Target, an AsnC family transcriptional regulator from bacteria: MAISAYALVRISPNKVKTVVQEARKIPGVKVVHPVTGPYDAIIYLEAADMKELGKVILAEIHGLDGVIDTTTCLVVEYD

Starting nanobody (VHH), numbered sequentially along the chain: QVQLQESGGGVVGPGGSLRLACAFSGRIDDNYAMAWFRQTPGEERDFVAAIFWSDGDTSYGDFVEGRFTITRDNAKNTVNLQMNFLKPEDTADYYCAALRWLSSPGSYNYWGQGTQVTVSS

The two are predicted to dock like this:
Amino acid sequence: MAISAYALVRISPNKVKTVVQEARKIPGVKVVHPVTGPYDAIIYLEAADMKELGKVILAEIHGLDGVIDTTTCLVVEYD
Amino acid sequence: QVQLQESGGGVVGPGGSLRLACAFSGRIDDNYAMAWFRQTPGEERDFVAAIFWSDGDTSYGDFVEGRFTITRDNAKNTVNLQMNFLKPEDTADYYCAALRWLSSPGSYNYWGQGTQVTVSS
């Protein structure tokens, strides 16, 4: 059962382009946009389950040089 | 606020063992994972292990190859990393982190100051 989520990412100054480029290479990451506002990038990602989602956030995204913080928002479906 | 303090680092010979501990103050809810990362000067940060607070499930970096075990003690507010069969390649600063992997109001990611592990040949 697939899970969709957005990661809202804060990134160190002068690291935004690099983080965006590297994040696009991560399996499960579908879209990466640098943005204005309180975050520096928004990442749309899909995972097979919650454990895989957690690993992508913790291991892959937080492992990128320049990532300060992430906030993960699960996509919810309403009828 | 969550504060994290690592301990247990030191020097050990190849094949040896160390047990790292991370004491934390404050509340960690189900939206957090407690994690260990490591970093060698001049290199990127490597994911070592995580334990999800909601259910205690664990995840490990590929290089761990079954040698490390992350555990938690909710009553003592600690997370431990048992490191066995240490190799010179495991030499690094090891950092504890409390990472919010699901959103909740008023919560942040927190990092410890690090503890040095040296595996000398």
């Amino acid at each position: 059962m697939a899970i969709s989520a957005y990661a809202l990412v804060r990134i160190s100054p002068n690291k935004v382009k690099t983080v965006v480029q590297e994040a696009r290479k991560i399996p499960g990451v579908k879209v990466v946009h640098p943005v204005t506002g309180p975050y520096d990038a928004i990442i749309y990602l899909e995972a097979a389950d919650m454990k895989e989602l957690g690993k992508v956030i913790l291991a892959e995204i937080h492992g990128l040089d320049g990532v300060i913080d992430t906030t993960t928002c699960l996509v919810v479906e309403y009828d | 606020q969550v504060q994290l303090q690592e301990s247990g680092g030191g020097v050990v010979g190849p094949g040896g063992s160390l047990r790292l501990a991370c004491a934390f103050s404050g509340r960690i809810d189900d939206n957090y994972a407690m994690a260990w990362f490591r970093q060698t000067p001049g290199e990127e940060r490597d994911f070592v292990a995580a334990i999800f607070w909601s259910d205690g499930d664990t995840s490990y970096g590929d290089f761990v190859e079954g040698r490390f075990t992350i555990t938690r003690d909710n009553a003592k507010n600690t997370v431990n990393l048992q490191m066995n069969f240490l190799k010179p390649e495991d030499t690094a600063d090891y950092y504890c982190a409390a990472l919010r992997w699901l959103s909740s109001p008023g919560s942040y990611n927190y990092w410890g100051q690090g503890t040095q592990v040296t595996v000398s040949s």

All structures and binding effects described here are inferred by computation, not observed in experiments.

## Mutant 1: binder positions 59 and 100

In p.Ser59Ile + p.Arg100Leu, the original CDR2 serine grazes target Lys55, and the CDR3 arginine grazes target Thr70 and Thr71. The predicted interface after these mutations is more stable, and this mutant becomes the parent sequence. Ile59 packs against target Lys51 and Lys55, while Leu100 makes no lasting contact. Isoleucine may suit the nonpolar stems of these helical lysines, though either mutation could supply the gain.

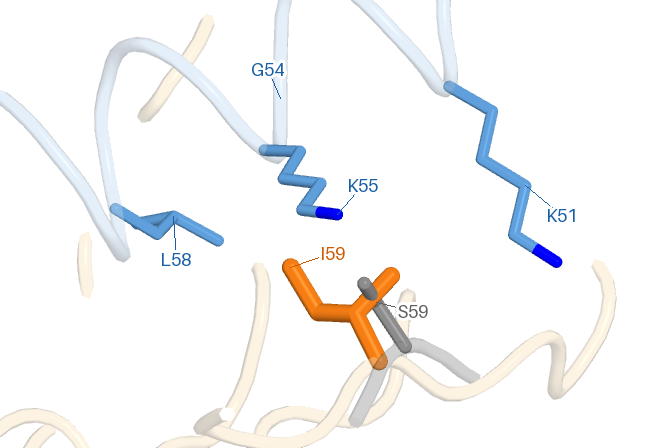
Close-up of p.Ser59Ile with target Lys51, Gly54, Lys55 and Leu58, showing the old side chain in gray, the new one in orange and target residues in blue. In every panel, a dashed line is a polar contact in that particular model; the description keeps to bonds found in a majority of the models.

## Mutant 2: binder position 103

The mutation p.Ser103Tyr replaces a CDR3 serine that hydrogen-bonds to the backbone of Thr72, in a target strand. Predicted affinity is maintained, and the parent sequence stays. Tyr103 rests on target Thr71 and bonds to Thr72 backbone to backbone, which may offset the missing serine hydroxyl.

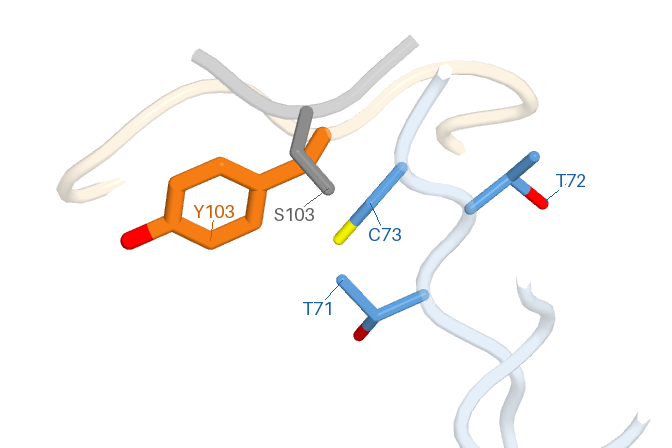
Close-up of p.Ser103Tyr with target Thr71, Thr72 and Cys73.

## Mutant 3: binder position 59

The mutation p.Ile59Pro changes the residue lying against target Lys51 and Lys55. Introduced into the parent sequence, it produces a predicted loss in binding and is dropped. No reliable bound arrangement emerges. Proline lacks a backbone NH and restricts the chain, so it may distort this end of CDR2.

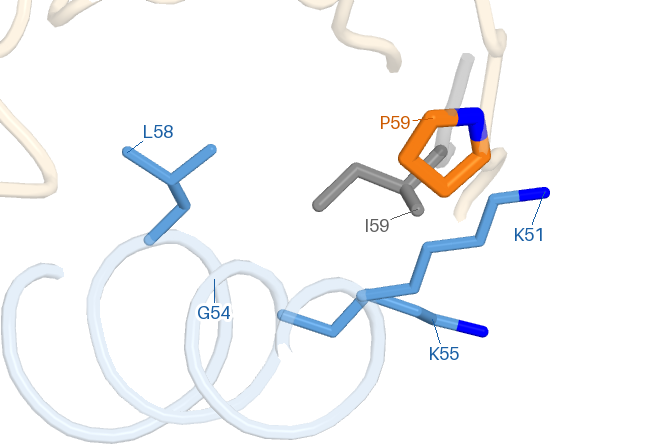
Close-up of p.Ile59Pro with target Lys51, Gly54, Lys55 and Leu58.

## Mutant 4: binder positions 59 and 109

In p.Ile59His + p.Asn109Asp, the isoleucine contacts target Lys51 and Lys55, while the CDR3 asparagine packs against target Asp69 and hydrogen-bonds to it and to the Thr70 backbone. The pair seems unfavorable to modelled binding and is discarded. The binder's placement becomes uncertain. Repulsion between Asp109 and target Asp69 is plausible, but the histidine may also contribute.

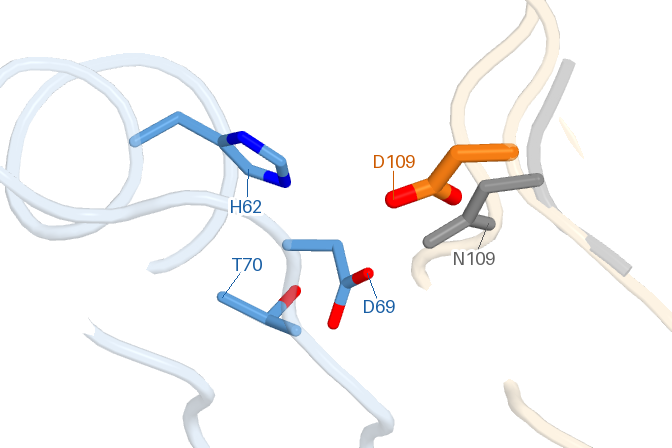
Close-up of p.Asn109Asp with target His62, Asp69 and Thr70.

## Mutant 5: binder positions 57 and 58

The pair p.Asp57Glu + p.Thr58Gln alters a CDR2 aspartate salt-bridged to target Lys51 and a threonine that only brushes that lysine. With both in place, the binder is expected to bind as before, so the parent sequence stands. Glu57 keeps the packing and salt bridge, and Gln58 remains peripheral. Either length of acidic side chain appears able to reach the lysine.

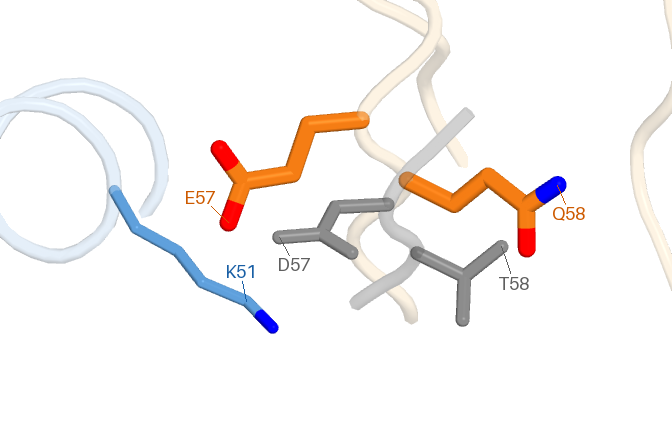
Close-up of p.Asp57Glu + p.Thr58Gln with target Lys51.

## Mutant 6: binder positions 58 and 101

In p.Thr58Asp + p.Trp101Phe, the threonine skims target Lys51, while the CDR3 tryptophan covers target Met50, Leu53 and Gly54 and bonds to Thr72 through its own backbone. The modelled interface is plausibly as stable as before, and neither mutation is kept. Asp58 forms a backbone hydrogen bond to Lys51, and Phe101 retains Met50 and Gly54. The smaller ring may suffice, or the changes may cancel.

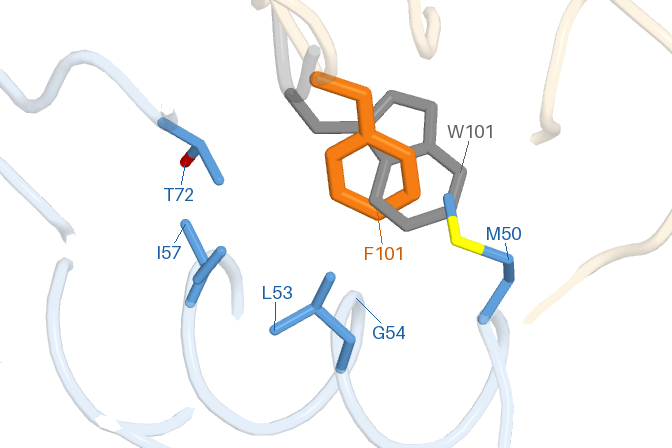
Close-up of p.Trp101Phe with target Met50, Leu53, Gly54, Ile57 and Thr72.

## Mutant 7: binder positions 57 and 103

The pair p.Asp57Arg + p.Ser103Asp replaces the salt-bridge partner of target Lys51 and the serine bonded to the target Thr72 backbone. Predicted affinity decreases, and the mutant is set aside. It has no dependable docking geometry. Arg57 would face Lys51 with a like charge, and Asp103 could be costly to bury against the strand, but their effects cannot be separated.

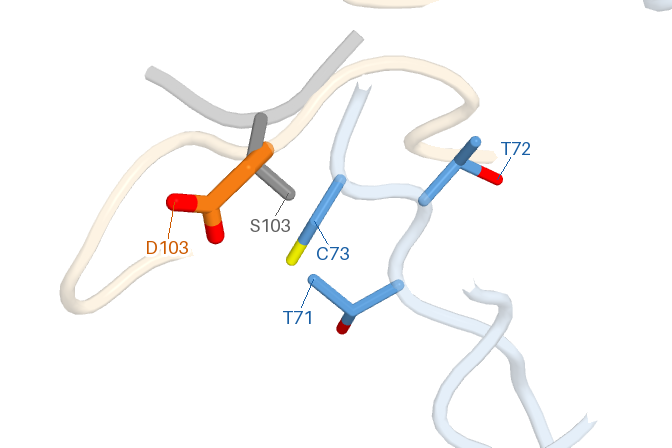
Close-up of p.Ser103Asp with target Thr71, Thr72 and Cys73.

## Mutant 8: binder position 101

The mutation p.Trp101Thr removes the ring that lies over target Met50, Leu53 and Gly54. It produces no net change in computed binding and is not retained. Thr101 makes only a glancing contact with target Thr72. The contacts do not explain why losing so much packing costs so little, but tryptophan seems dispensable here.

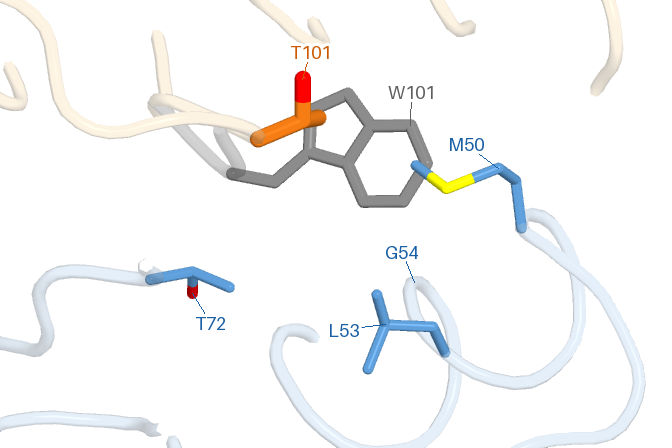
Close-up of p.Trp101Thr with target Met50, Leu53, Gly54 and Thr72.

## Mutant 9: binder positions 59 and 109

In p.Ile59Asp + p.Asn109Leu, the outgoing isoleucine meets target Lys51 and Lys55, and the asparagine meets target Asp69 and Thr70. Together the mutations seem inconsequential for predicted binding, leaving the parent sequence unchanged.

The binder nevertheless shifts. Asp59 hardly reaches Lys55, while Leu109 packs against target Leu58 and His62. Binder Tyr32 gains contacts with target Met50 and Lys51, but binder Arg45 and Leu99 leave His62, and Trp101 leaves target Gly54. These gains and losses may balance.

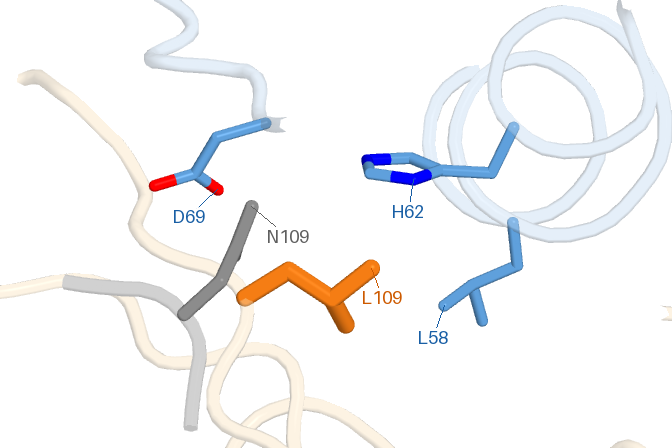
Close-up of p.Asn109Leu with target Leu58, His62 and Asp69, with the old binder laid onto the new pose.

## Mutant 10: binder positions 52 and 109

The pair p.Phe52Glu + p.Asn109Tyr changes a CDR2 ring lying on target Gly54 and Leu58, and the asparagine bonded to target Asp69 and Thr70. This binder is predicted to bind far more loosely and is rejected. No trustworthy complex results. Putting a charge on a nonpolar helix face is a likely cost, although the tyrosine's share is unknown.

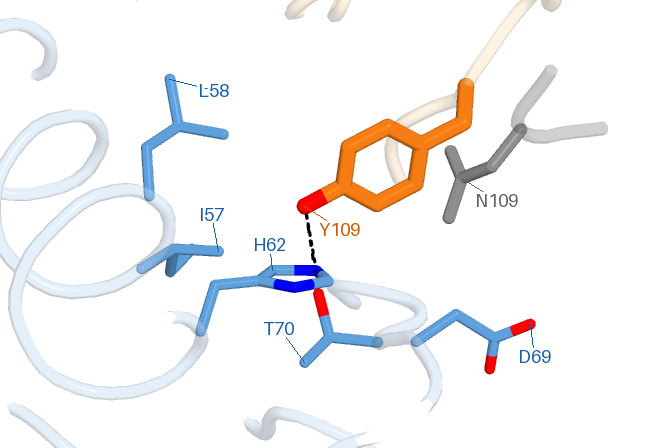
Close-up of p.Asn109Tyr with target Ile57, Leu58, His62, Asp69 and Thr70.

## Mutant 11: binder positions 50 and 103

In p.Ala50Pro + p.Ser103Arg, the CDR2 alanine lightly touches target Leu58, and the serine bonds to the target Thr72 backbone. The predicted interface is much less stable, so the parent sequence remains. The binding mode is unresolved. Proline may disturb the strand leading into CDR2, and arginine's charge may suit the target strand poorly; either could be responsible.

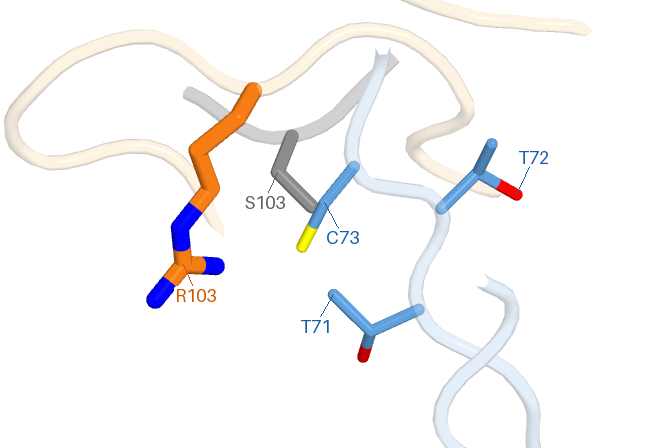
Close-up of p.Ser103Arg with target Thr71, Thr72 and Cys73.

## Mutant 12: binder position 52

The mutation p.Phe52His exchanges the ring that covers target Gly54 and Leu58. Computed affinity decreases, and Phe52 stays. The mutant cannot be placed on the target with confidence. Glycine leaves an exposed patch on the helix, which a smaller, more polar ring probably covers less well.

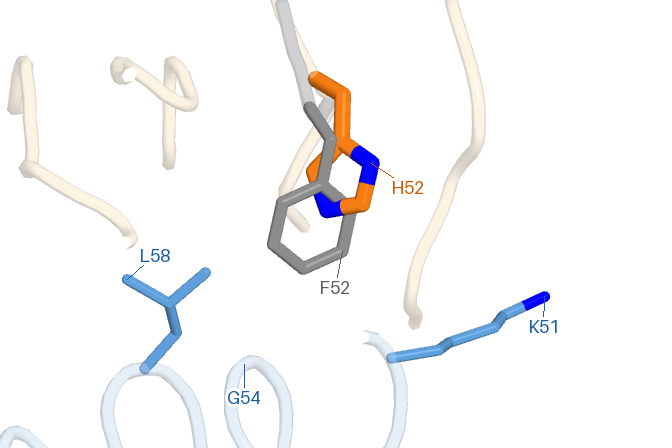
Close-up of p.Phe52His with target Lys51, Gly54 and Leu58.

## Mutant 13: binder position 103

The mutation p.Ser103Gly removes the side chain that bonds to the target Thr72 backbone. In the parent sequence it produces no net change in predicted binding and is not carried forward. Like tyrosine, Gly103 pairs with Thr72 through the main chain, suggesting that this arrangement does not need the hydroxyl.

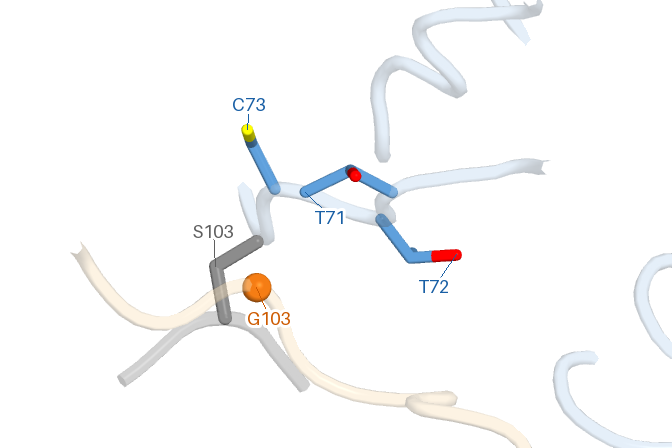
Close-up of p.Ser103Gly with target Thr71, Thr72 and Cys73.

## Mutant 14: binder position 109

The mutation p.Asn109Trp replaces the asparagine bonded to target Asp69 and the Thr70 backbone. It seems favorable to modelled binding, and this mutant becomes the parent sequence.

Trp109 gives up Asp69, packs against target Leu58 and His62, and still hydrogen-bonds to the Thr70 backbone. The binder repositions, and its framework Glu44 gains a hydrogen bond to target Ser12, a salt bridge to Lys15 and packing on Gly66. Binder Arg45, Ile59 and Leu99 lose contact with target His62, Lys51 and Leu58, respectively. Tryptophan may help by combining the packing seen for leucine with the hydrogen bond of asparagine. An aromatic ring is no guarantee, since the mutant containing Tyr109 fares poorly alongside Glu52.

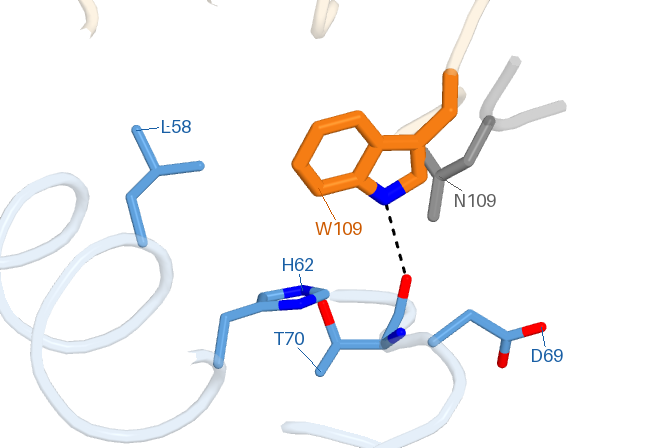
Close-up of p.Asn109Trp with target Leu58, His62, Asp69 and Thr70.

## Mutant 15: binder position 103

The mutation p.Ser103Gly now enters the Trp109 parent sequence, where the serine has no persistent target contact. The binder is expected to bind more loosely, so serine is kept. Gly103 likewise makes no stable contact, and the salt bridge from binder Asp55 to target Lys51 disappears. Extra loop flexibility may matter in the shifted arrangement, although local contacts do not explain the loss. A mutation that is neutral in one parent need not be neutral in another.

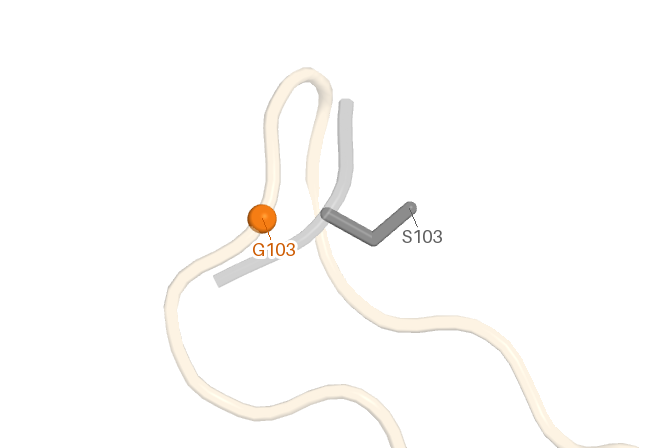
Close-up of p.Ser103Gly, with no target residue close enough to be drawn.

## Mutant 16: binder position 52

The mutation p.Phe52Trp enlarges a ring that now rests on target Lys51 and Gly54. The predicted interface is less stable, and the mutation is dropped. Trp52 keeps those contacts and adds target Lys55 and Leu58, while binder Glu44 gains a hydrogen bond to the target Gly66 backbone. The added contacts do not account for the decline. Together with the histidine result, it suggests that phenylalanine's size and low polarity both matter.

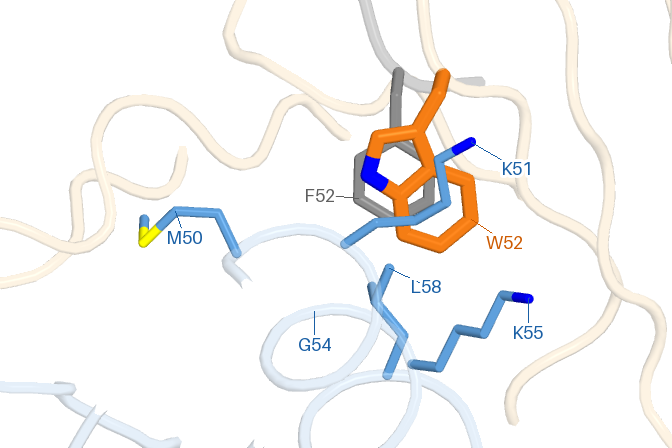
Close-up of p.Phe52Trp with target Met50, Lys51, Gly54, Lys55 and Leu58.

## Mutant 17: binder position 108

The mutation p.Tyr108Arg changes a CDR3 tyrosine that has no sustained contact with the target. Predicted affinity increases, and Arg108 joins the parent sequence. The arginine also makes no lasting contact, but binder Leu99 regains its packing against target Leu58. The benefit is probably indirect, perhaps through the shape of CDR3.

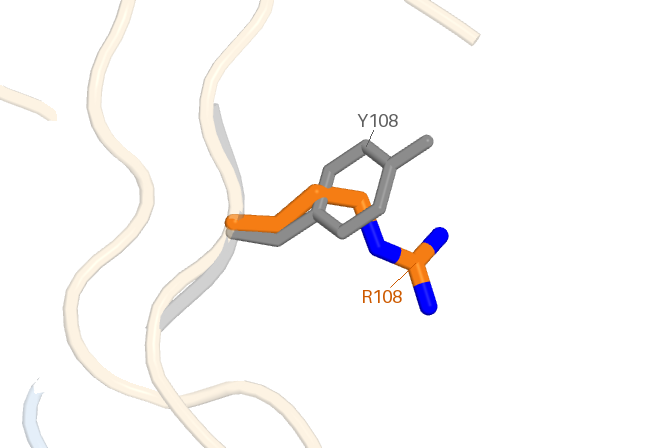
Close-up of p.Tyr108Arg, with no target residue near enough to be drawn.

## Mutant 18: binder positions 99 and 101

In p.Leu99Ile + p.Trp101Phe, the CDR3 leucine sits against target Leu58, and the tryptophan against target Met50, Gly54, Ile57 and Thr72. The pair produces a gain in predicted binding and is adopted. Ile99 keeps Leu58, Phe101 covers Gly54, Ile57 and Leu58, and binder Leu102 gains contact with target Leu74. CDR3 may settle more snugly on the helix. Neither mutation can be credited alone, especially as Phe101 also appears in an earlier neutral mutant.

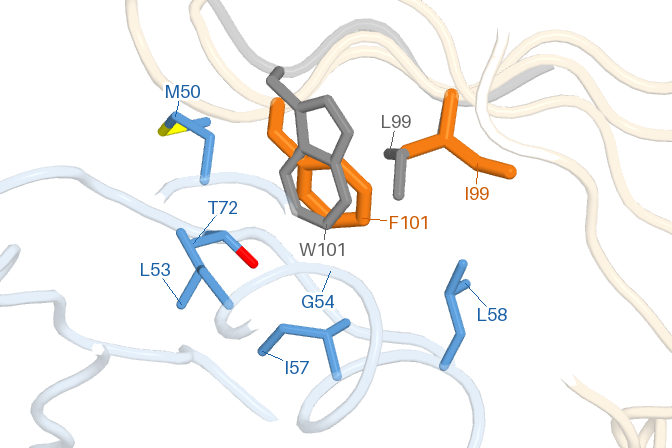
Close-up of p.Leu99Ile + p.Trp101Phe with target Met50, Leu53, Gly54, Ile57, Leu58 and Thr72.

## The resulting design

The best design overall is mutant 18: QVQLQESGGGVVGPGGSLRLACAFSGRIDDNYAMAWFRQTPGEERDFVAAIFWSDGDTIYGDFVEGRFTITRDNAKNTVNLQMNFLKPEDTADYYCAAILFLSSPGSRWYWGQGTQVTVSS

It carries p.Ser59Ile + p.Leu99Ile + p.Arg100Leu + p.Trp101Phe + p.Tyr108Arg + p.Asn109Trp. It is predicted to bind far better than the starting nanobody, with a confidently modelled interface.

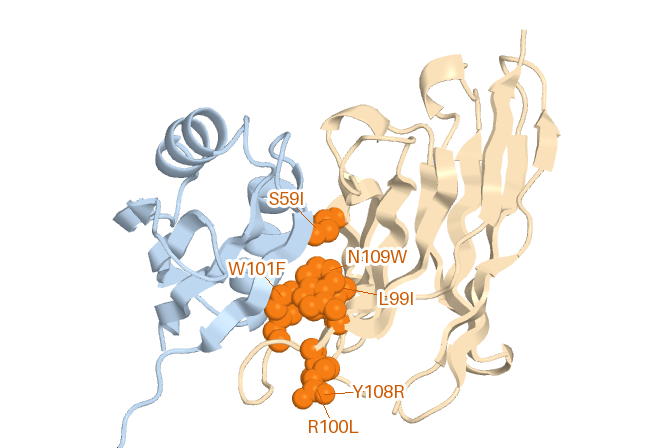
The whole final complex, with the target in pale blue, the binder in pale orange and side chains that differ from the start as orange spheres.

## What the target asks of a binder

The predictions favor nonpolar coverage of the target's helical face at Gly54, Ile57, Leu58, Ala59 and His62. Leu58 is central, meeting binder Phe37, Phe47, Ile99, Phe101 and Trp109. The clearest single preferences are phenylalanine at binder position 52, over target Gly54, and tryptophan at 109, which packs on the helix while bonding to the target Thr70 backbone. Position 101 is more forgiving, and Arg108 seems to help indirectly.

Around this core, the models favor acidic partners for the target's lysines. Binder Asp55 and Asp57 pair with Lys51, Asp57 also reaches Lys55, and Ile59 packs beside it. Binder Glu44 serves target Lys15 and Ser12, though it lies near the like-charged Asp65. Along the target strand, binder Ser107 hydrogen-bonds to the Thr72 backbone, and Leu102 packs against Leu74.

The predictions argue against proline at binder position 59, histidine or tryptophan at 52, and glycine at 103 once Trp109 is present. With less certainty, because they appear only in paired mutations, they also discourage Pro50, Glu52, Arg57, His59, a charge at 103, and aspartate or tyrosine at 109.